# Designing a minibinder for a Deinococcus chalcone isomerase domain protein

The target is a chalcone isomerase domain-containing protein from Deinococcus, and the sequence used here may cover just one domain of it. The binder is a 66-residue miniprotein.

Target sequence: MRNLLFTAALLLATSASAGSTPIRELMQGSGGQVRLDNNMLMVGKRTSAGKDMTMGVAYYSNVKAGRLDEIYLLTFRSSLSAAELDLLGDNVARIAKTCFNLSADRKSDIKSFLRVYNDLGPTVKATSFGPMKLVFDRGYTESGPYTAVRMSRYGTPGVAPWVNYCVK

Starting design: MKSYTLTVRFKKKDDDGDDEDNEIVFLFDGDDDDLPDLVSKLFFFLILILRKILVGPFPIKISFSS

The predicted pose of the binder on its target:
């Protein structure tokens, strides 16, 4: 009881202080071939036309709380290459772990889901990975094609069992 | 390449029936030359998101910053 209580109290204190992650800081560590310029994940290579692929981040939050309820990754593409899809899946897995408390072990399952629906035309498909809902959303607007994913979960960010969450 | 934020704020009822401010925020990078096209694409995607979240008329405030 003596030593175990001391160790348990210390572990609980460190866990409570590590609950929040700013979304901008999380996205800066996206890895791969991307260039981060402070705020956004950029994917792709410069062509002779001079353009990189851009992946945008959006979130939904209660303004007062400033804690992210939902996170979106958005591209203006009707289809992704295998490399682009892999990078998308890496970022979904990173967001899922950090913002939604999903085990890192689910990355391959997430990538398999994305691969299936990236091979299809316009579609909206939802699935669950533990407490997290992932929606693949591909379609068109008046401005052209898009491919997006939306991440959400049940509960309230920062309220157990949703103890690790992201902020604006 | 510059960083931009597009913010949409709206009211939503909490569990007690009180209005709470909620927001959808887009974080993106872009060149100045691409900005009008990018903003247009985000606006229409925002309309799609709002249709999925909101039911009925809501007061909405839209702002743009860099």
């Amino acid at each position: 009881m003596r030593n175990l209580l001391f160790t348990a109290a210390l572990l609980l204190a460190t866990s409570a202080s590590a609950g929040s992650t700013p979304i901008r800081e999380l996205m800066q560590g996206s890895g791969g071939q991307v260039r981060l310029d402070n705020n956004m994940l950029m994917v792709g290579k410069r062509t002779s036309a001079g353009k990189d692929m851009t992946m945008g981040v959006a979130y939904y939050s209660n303004v007062k709380a400033g804690r992210l309820d939902e996170i979106y990754l958005l591209t203006f593409r009707s289809s992704l290459s295998a490399a682009e899809l892999d990078l998308l899946g890496d970022n979904v897995a990173r967001i899922a772990k950090t913002c939604f408390n999903l085990s890192a072990d689910r990355k391959s399952d997430i990538k398999s889901f994305l691969r299936v629906y990236n091979d299809l035309g316009p579609t909206v498909k939802a699935t669950s990975f533990g407490p997290m809902k992932l929606v693949f959303d591909r379609g068109y607007t008046e401005s052209g094609p898009y491919t997006a994913v939306r991440m959400s979960r049940y509960g309230t960010p920062g309220v157990a069992p949703w103890v690790n969450y992201c902020v604006k | 390449m510059k960083s931009y934020t597009l913010t949409v704020r709206f009211k939503k009822k909490d569990d007690d029936g009180d209005d709470e401010d909620n927001e959808i925020v887009f974080l993106f990078d872009g060149d100045d030359d691409d900005l009008p096209d990018l903003v247009s694409k985000l606006f229409f995607f925002l309309i799609l998101i709002l249709r999925k979240i909101l039911v009925g008329p809501f007061p909405i405030k839209i702002s743009f910053s860099s």

The site centers on a target β-strand running from G56 to N62. Beside it lie further strand residues, including E70, Y72, L74, Y146, A148 and R150, along with F76 and a loop carrying T141, E142 and S143. In the starting design, the binder's second strand pairs with the central target strand through backbone hydrogen bonds from binder D21, E23, V25 and L27. The binder's helix lies across the neighboring surface.

All structures and effects on binding described here are computed rather than measured, and they may be mistaken. Each mutant is compared with the working design, the best one found up to that point.

## I47R/K52R/F64L

The mutant I47R/K52R/F64L is predicted to stabilize the complex greatly. Binder I47, in the helix, has no steady contact, whereas R47 forms a salt bridge with target E142. Binder K52 pairs with target D137, but R52 instead bridges to target E70, hydrogen-bonds to Y72 and lies against R150. Arginine's flat guanidinium group can serve several partners and stack on another arginine despite their shared charge. Binder I53 also gains contact with target Y60, while position 64 makes no steady contact as either residue.

The new polar contacts plausibly explain the gain, although the credit cannot be divided among the three changes. This mutant becomes the working design.

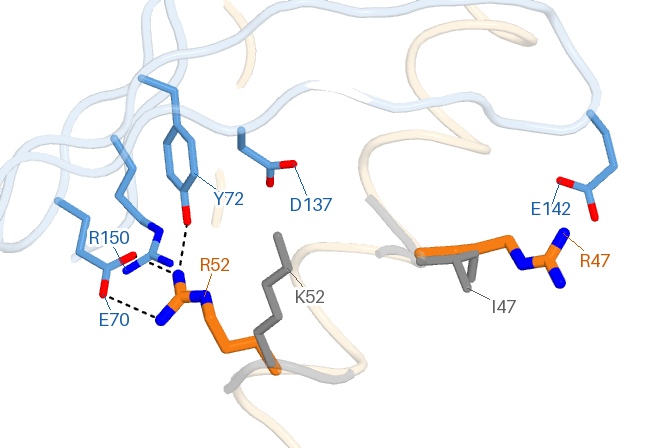
K52R and I47R with target E70, Y72, D137, E142 and R150, showing old side chains in gray, new ones in orange and target residues in blue. In every panel, a dashed line is a polar contact in that particular model; the text goes by what most predictions agree on, which may be fewer bonds.

## D29G/L38F

With D29G/L38F, computed binding goes down sharply. Position 29, on the binder's second strand, only grazes the target before and after. In the helix, F38 rests more fully on target F76 than L38 does, but binder R52 leaves target E70 and Y72 for D137 and Y146. The larger ring may shift the helix, or glycine may loosen the strand. Neither change is kept.

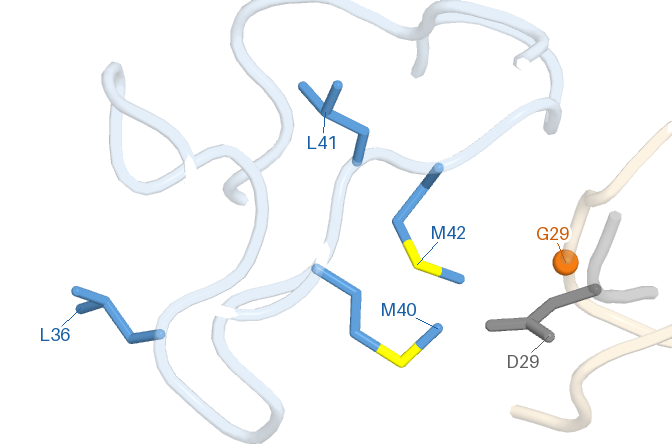
D29G with target L36, M40, L41 and M42.

## N22Y/E23I

N22Y/E23I is a far poorer predicted binder. Both positions lie on the pairing strand. Binder N22 hydrogen-bonds to target Y60, while binder E23 pairs its backbone with target S61, touches V63 and forms a salt bridge with K168. The mutant cannot be placed reliably on the target, so its contacts are unknown. Isoleucine cannot form the salt bridge, and tyrosine is much bulkier than the amide it replaces, so either could contribute.

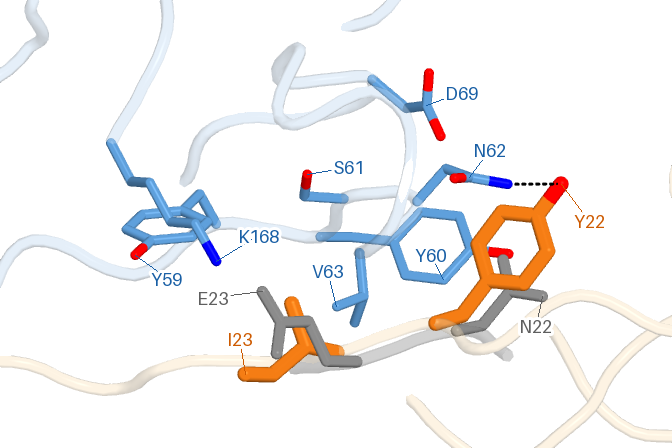
N22Y and E23I with target Y59, Y60, S61, N62, V63, D69 and K168.

## E23A

The single change E23A is predicted to impair binding severely. Again no dependable model of the complex emerges. Alanine could still offer backbone hydrogen bonds to target S61, so the result points to the glutamate side chain. Its charge pairing with target K168, perhaps helped by its contact with V63, probably anchors this end of the strand. The working design retains E23.

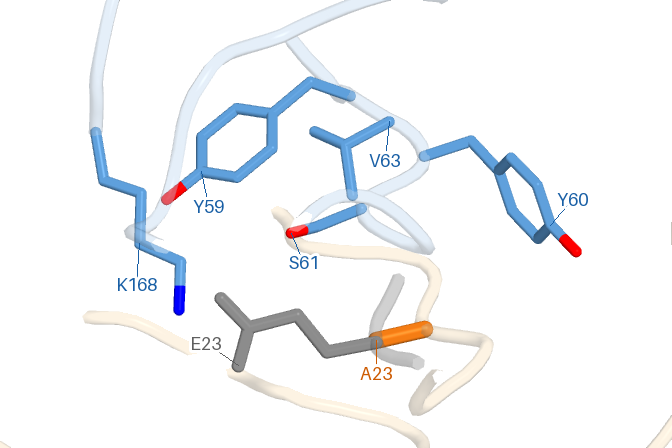
E23A with target Y59, Y60, S61, V63 and K168.

## G30T

G30T is predicted to improve binding. Neither residue makes a steady target contact, so the interface offers no direct explanation. Position 30 ends the binder's second strand, and β-branched threonine favors an extended backbone much more than glycine does. The change may therefore help hold the strand in shape. T30 joins the working design.

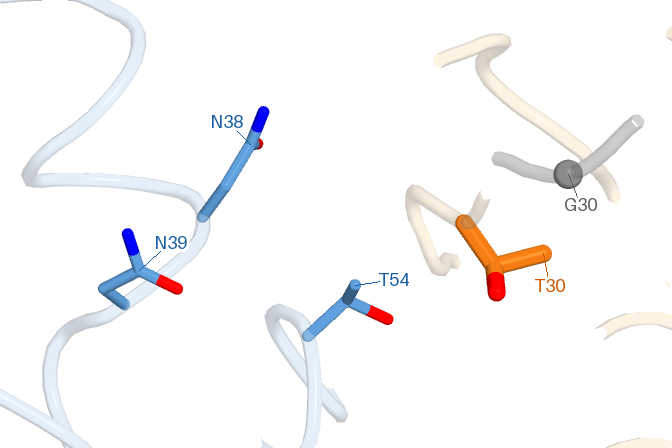
G30T with target N38, N39 and T54.

## F10I

Computed binding falls steeply with F10I. Binder F10, on the first strand, lies against target Y60, and the mutant has no trustworthy bound position. Isoleucine is hydrophobic too, but it is shorter and lacks a flat aromatic face. It may fail to cover the tyrosine, or it may fit the binder's own core poorly. F10 stays.

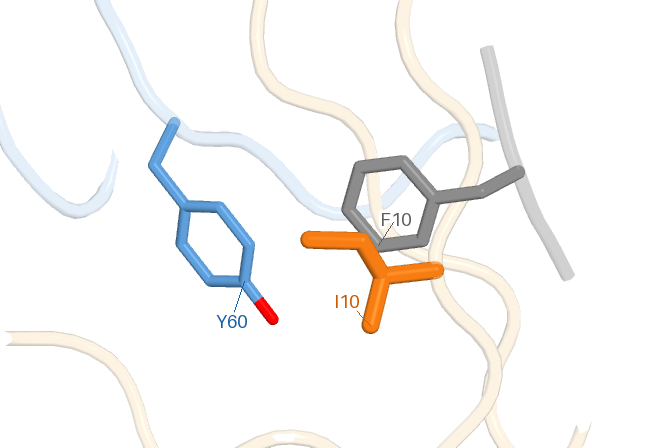
F10I with target Y60.

## F26H

F26H is predicted to destabilize the complex greatly. Binder F26 extends from the pairing strand onto target A58 and L74, and with histidine the binder's placement becomes uncertain. These two target side chains offer no hydrogen-bonding partners, so a smaller, polar ring would probably lose water without compensation. The change is set aside.

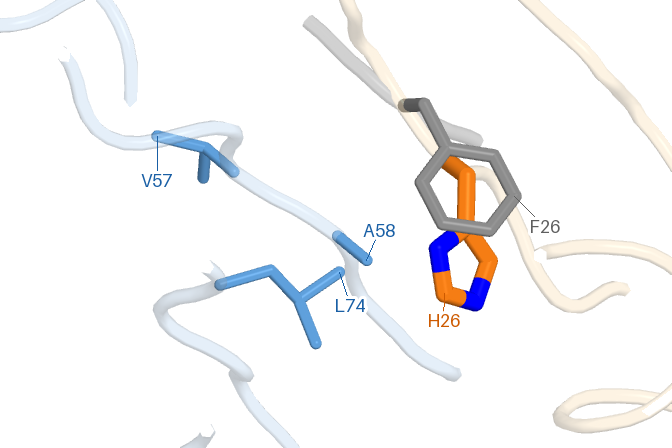
F26H with target V57, A58 and L74.

## E23A/F26W/D29K

The combination E23A/F26W/D29K makes a much poorer predicted binder. It removes the charge that pairs with target K168, enlarges the ring over target A58 and L74, and reverses a charge that only brushes target N38 and T54. No reliable complex results. Since E23A does as much alone, this mutant says little about tryptophan at 26 or lysine at 29.

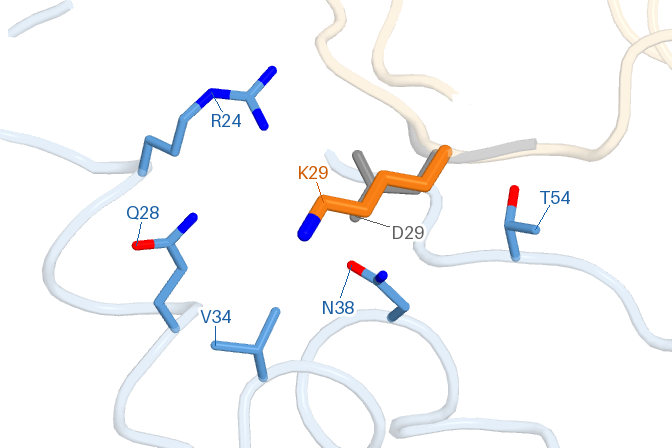
D29K, with the mutant overlaid on the earlier design's pose, beside target R24, Q28, V34, N38 and T54.

## V55P/F58V

With V55P/F58V, computed binding goes up. Both positions lie in the binder loop after the helix, and neither has a steady target contact before or after. Binder K12 even loses its hydrogen bond to target Y60, so the contacts do not explain the gain. Proline may stiffen the loop, or valine may fit it better. Both changes are carried forward.

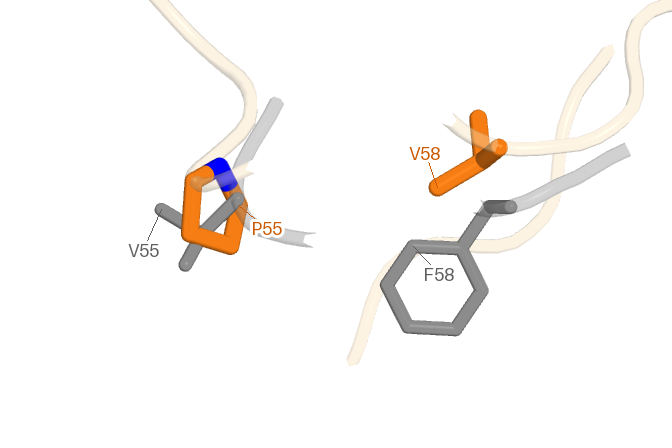
V55P and F58V, with no target residue near enough to be drawn.

## D34S

D34S leaves computed binding essentially unchanged. Near the start of the binder's helix, D34 has only a glancing contact with target K51, and serine has equally light ones with target R46 and D52. This position appears peripheral to the interface. With no clear gain, the working design keeps D34.

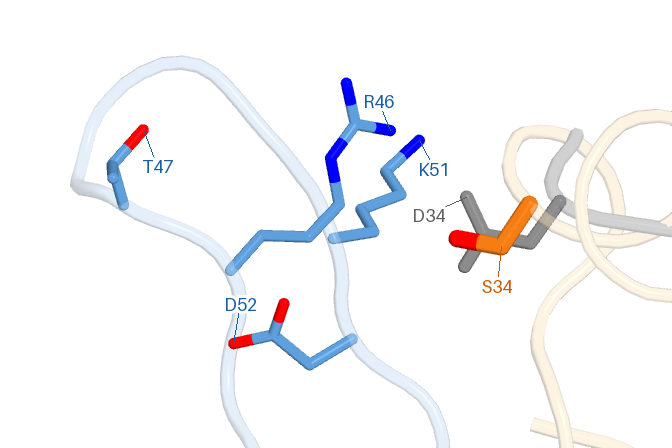
D34S with target R46, T47, K51 and D52.

## Y4G

Y4G is predicted to impair binding strongly. Binder Y4, on the first strand, hardly reaches target R24, while G4 makes a backbone hydrogen bond to it. Elsewhere, binder F26 gains contact with target L74, and binder L42 loses target F76. These small shifts scarcely account for so large a loss. More likely, replacing a large strand residue with glycine undermines the binder's own sheet. Y4 is retained.

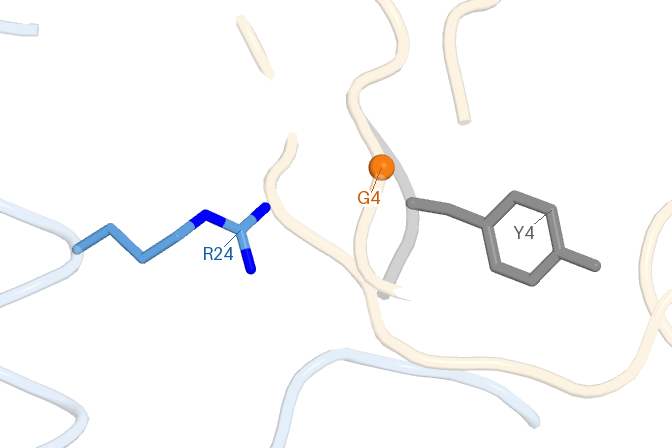
Y4G with target R24.

## D31R/D34M

D31R/D34M is predicted to bind about as well as the working design, which it does not replace. Binder D31, in a loop, forms a salt bridge with target K51, whereas R31 sits near the like charge of target K45. M34 gives up the faint contact that D34 has with target K51. Charge pairing at this rim seems to count for little, perhaps because water screens it.

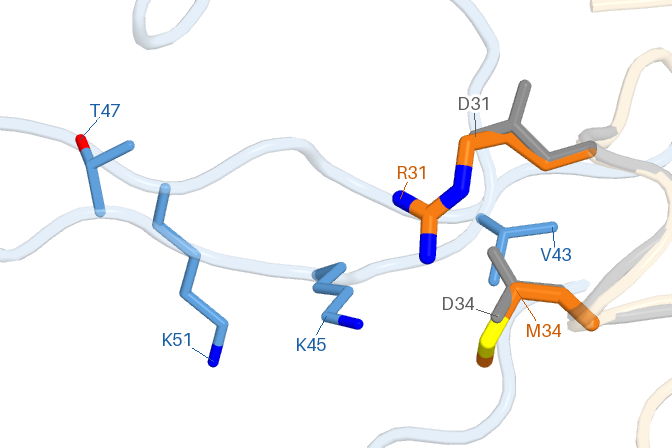
D31R and D34M with target V43, K45, T47 and K51.

## I49R/R52F

The pair I49R/R52F is predicted to destabilize the complex. Binder I49 rests on target Y72. R49 keeps that contact and takes over the interactions of binder R52, bridging to target E70, hydrogen-bonding to Y72 and lying against R150. F52 has no steady partner. An arginine can thus reach this patch from the preceding helical turn, but the mutant may pay for burying a charge in place of isoleucine or for leaving phenylalanine unengaged. The original arrangement stays.

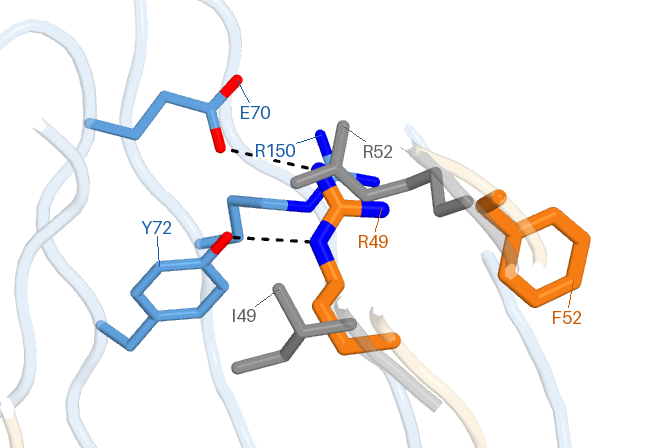
I49R and R52F with target E70, Y72 and R150.

## E23D/L27M/D33G

Computed binding goes down with E23D/L27M/D33G. Binder D23 preserves the contacts of glutamate, including the salt bridge to target K168. M27, like leucine, touches target R24, V57 and Y59 and pairs its backbone with V57. G33 loses only a marginal contact with target K51, and binder F26 gains one with target L74.

The contacts leave the loss unexplained. Aspartate suits strands less well than glutamate, methionine is more flexible than leucine, and glycine can fray a helix, so any of the three could be responsible. None is adopted.

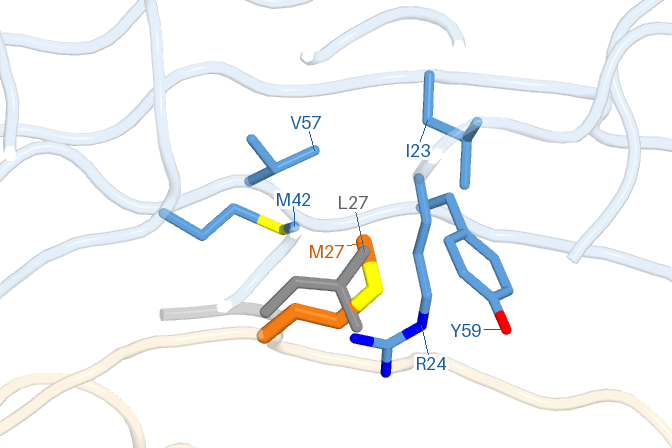
L27M with target I23, R24, M42, V57 and Y59.

## D21N/F44I/R52Q

D21N/F44I/R52Q is predicted to impair binding greatly. Binder N21 keeps the backbone pairing with target V63. In the helix, F44 spans target T141, E142 and S143, but I44 reaches only the first two. Q52 hydrogen-bonds to target R150 and no longer engages E70 or Y72. Binder F26 gains target L74, binder F45 trades target A148 for F76, and binder L42 loses F76. The weakened hold at positions 44 and 52 is a likely cause, though their shares cannot be separated.

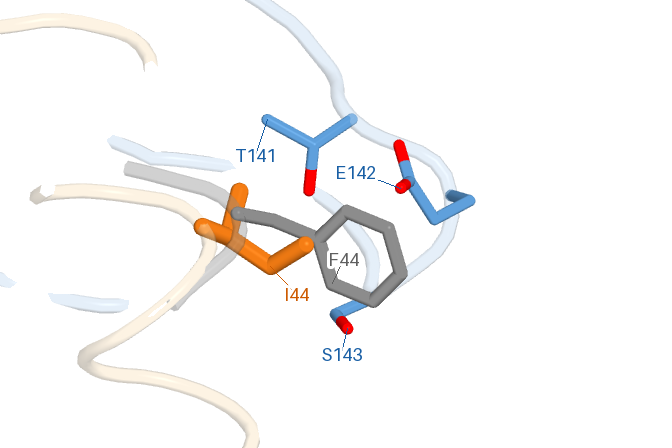
F44I with target T141, E142 and S143.

## Y4G/F26Y

Y4G/F26Y is a far poorer predicted binder. Position 4 only skims target R24 as either residue. Binder Y26 touches target G56, A58 and L74, where F26 in the working design touches just A58. However, binder L38 loses target F76, binder L48 loses target T141, and binder R52 switches from target E70 to D137. Y4G alone already causes a large predicted loss, so tyrosine at 26 cannot be judged here, except that it provides no rescue.

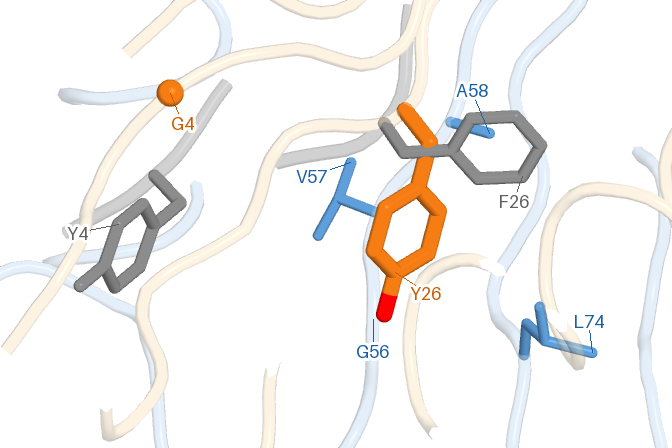
F26Y and Y4G with target G56, V57, A58 and L74.

## L27D/K41R/R52L

Computed binding drops heavily with L27D/K41R/R52L, and the mutant finds no convincing position on the target. Binder L27 normally nestles among target R24, V57 and Y59, a largely nonpolar setting that probably suits aspartate poorly despite the nearby arginine. Leucine at 52 cannot make the polar bonds to target E70 and Y72. K41R, beside target F76, is the mildest change chemically, but its effect is not isolated. All three are discarded.

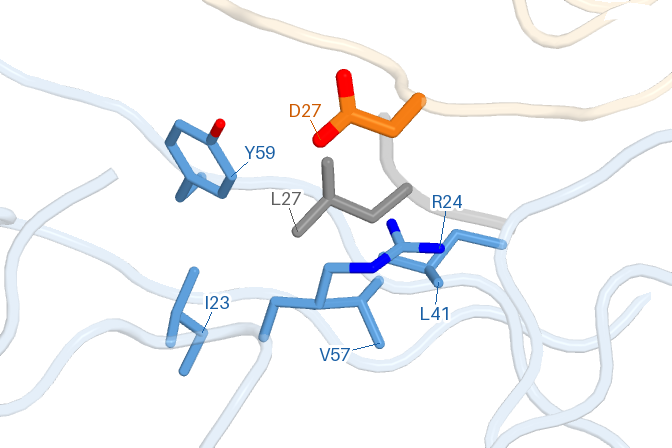
L27D with target I23, R24, L41, V57 and Y59.

## R52I

On its own, R52I is predicted to destabilize the complex severely. Isoleucine loses the bonds to target E70 and Y72 and only grazes R150. Further along the helix, binder R47 loses its salt bridge to target E142, binder L48 leaves target T141, and binder L42 leaves target F76. New contacts of binder F26, L27 and F45 with target L74, L41 and F76, respectively, do not make up for this.

This single change suggests that R52 helps position the whole helix, in keeping with the predicted losses in the other mutants that replace it. R52 stays.

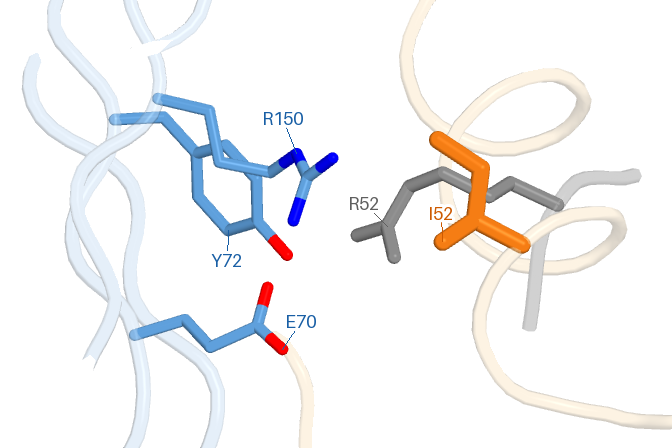
R52I with target E70, Y72 and R150.

## The design carrying G30T/I47R/K52R/V55P/F58V/F64L

The best design overall combines these six changes. It is a far better predicted binder than the starting design, and its interface is modelled with confidence.

Final design: MKSYTLTVRFKKKDDDGDDEDNEIVFLFDTDDDDLPDLVSKLFFFLRLILRRILPGPVPIKISLSS

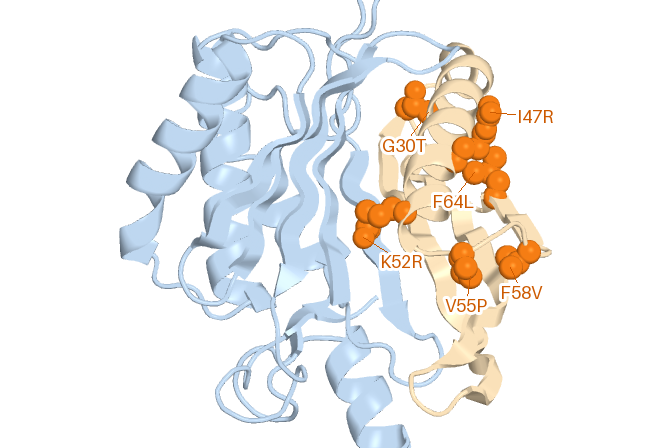
The whole final complex, with the target in pale blue, the binder in pale orange and the side chains that differ from the start as orange spheres.

## What this target wants from a binder

The predictions favor a strand that pairs with target V57, Y59, S61 and V63. Along it, they favor glutamate at binder position 23 for target K168 and phenylalanine at 26 over target A58. Phenylalanine at 10, on the binder's first strand, is preferred against target Y60. Leucine at 27 suits target V57 and Y59, although it is never changed alone.

On the helix, the favored design places binder F44, F45, L48 and I49 against the surface around target Y72, L74, T141 and Y146. The clearest preference is for arginine at 52, reaching target E70, Y72 and R150. Arginine at 47 adds a salt bridge to target E142, though its separate value is unknown. Away from the interface, the predictions favor T30 and the P55/V58 pair, possibly because they support the binder's shape.

The changes to avoid are removing the charge at binder position 23 or 52, replacing F10 with isoleucine or F26 with histidine, and putting glycine at position 4. Binder positions 31 and 34 appear tolerant, with little predicted effect from the substitutions tried there.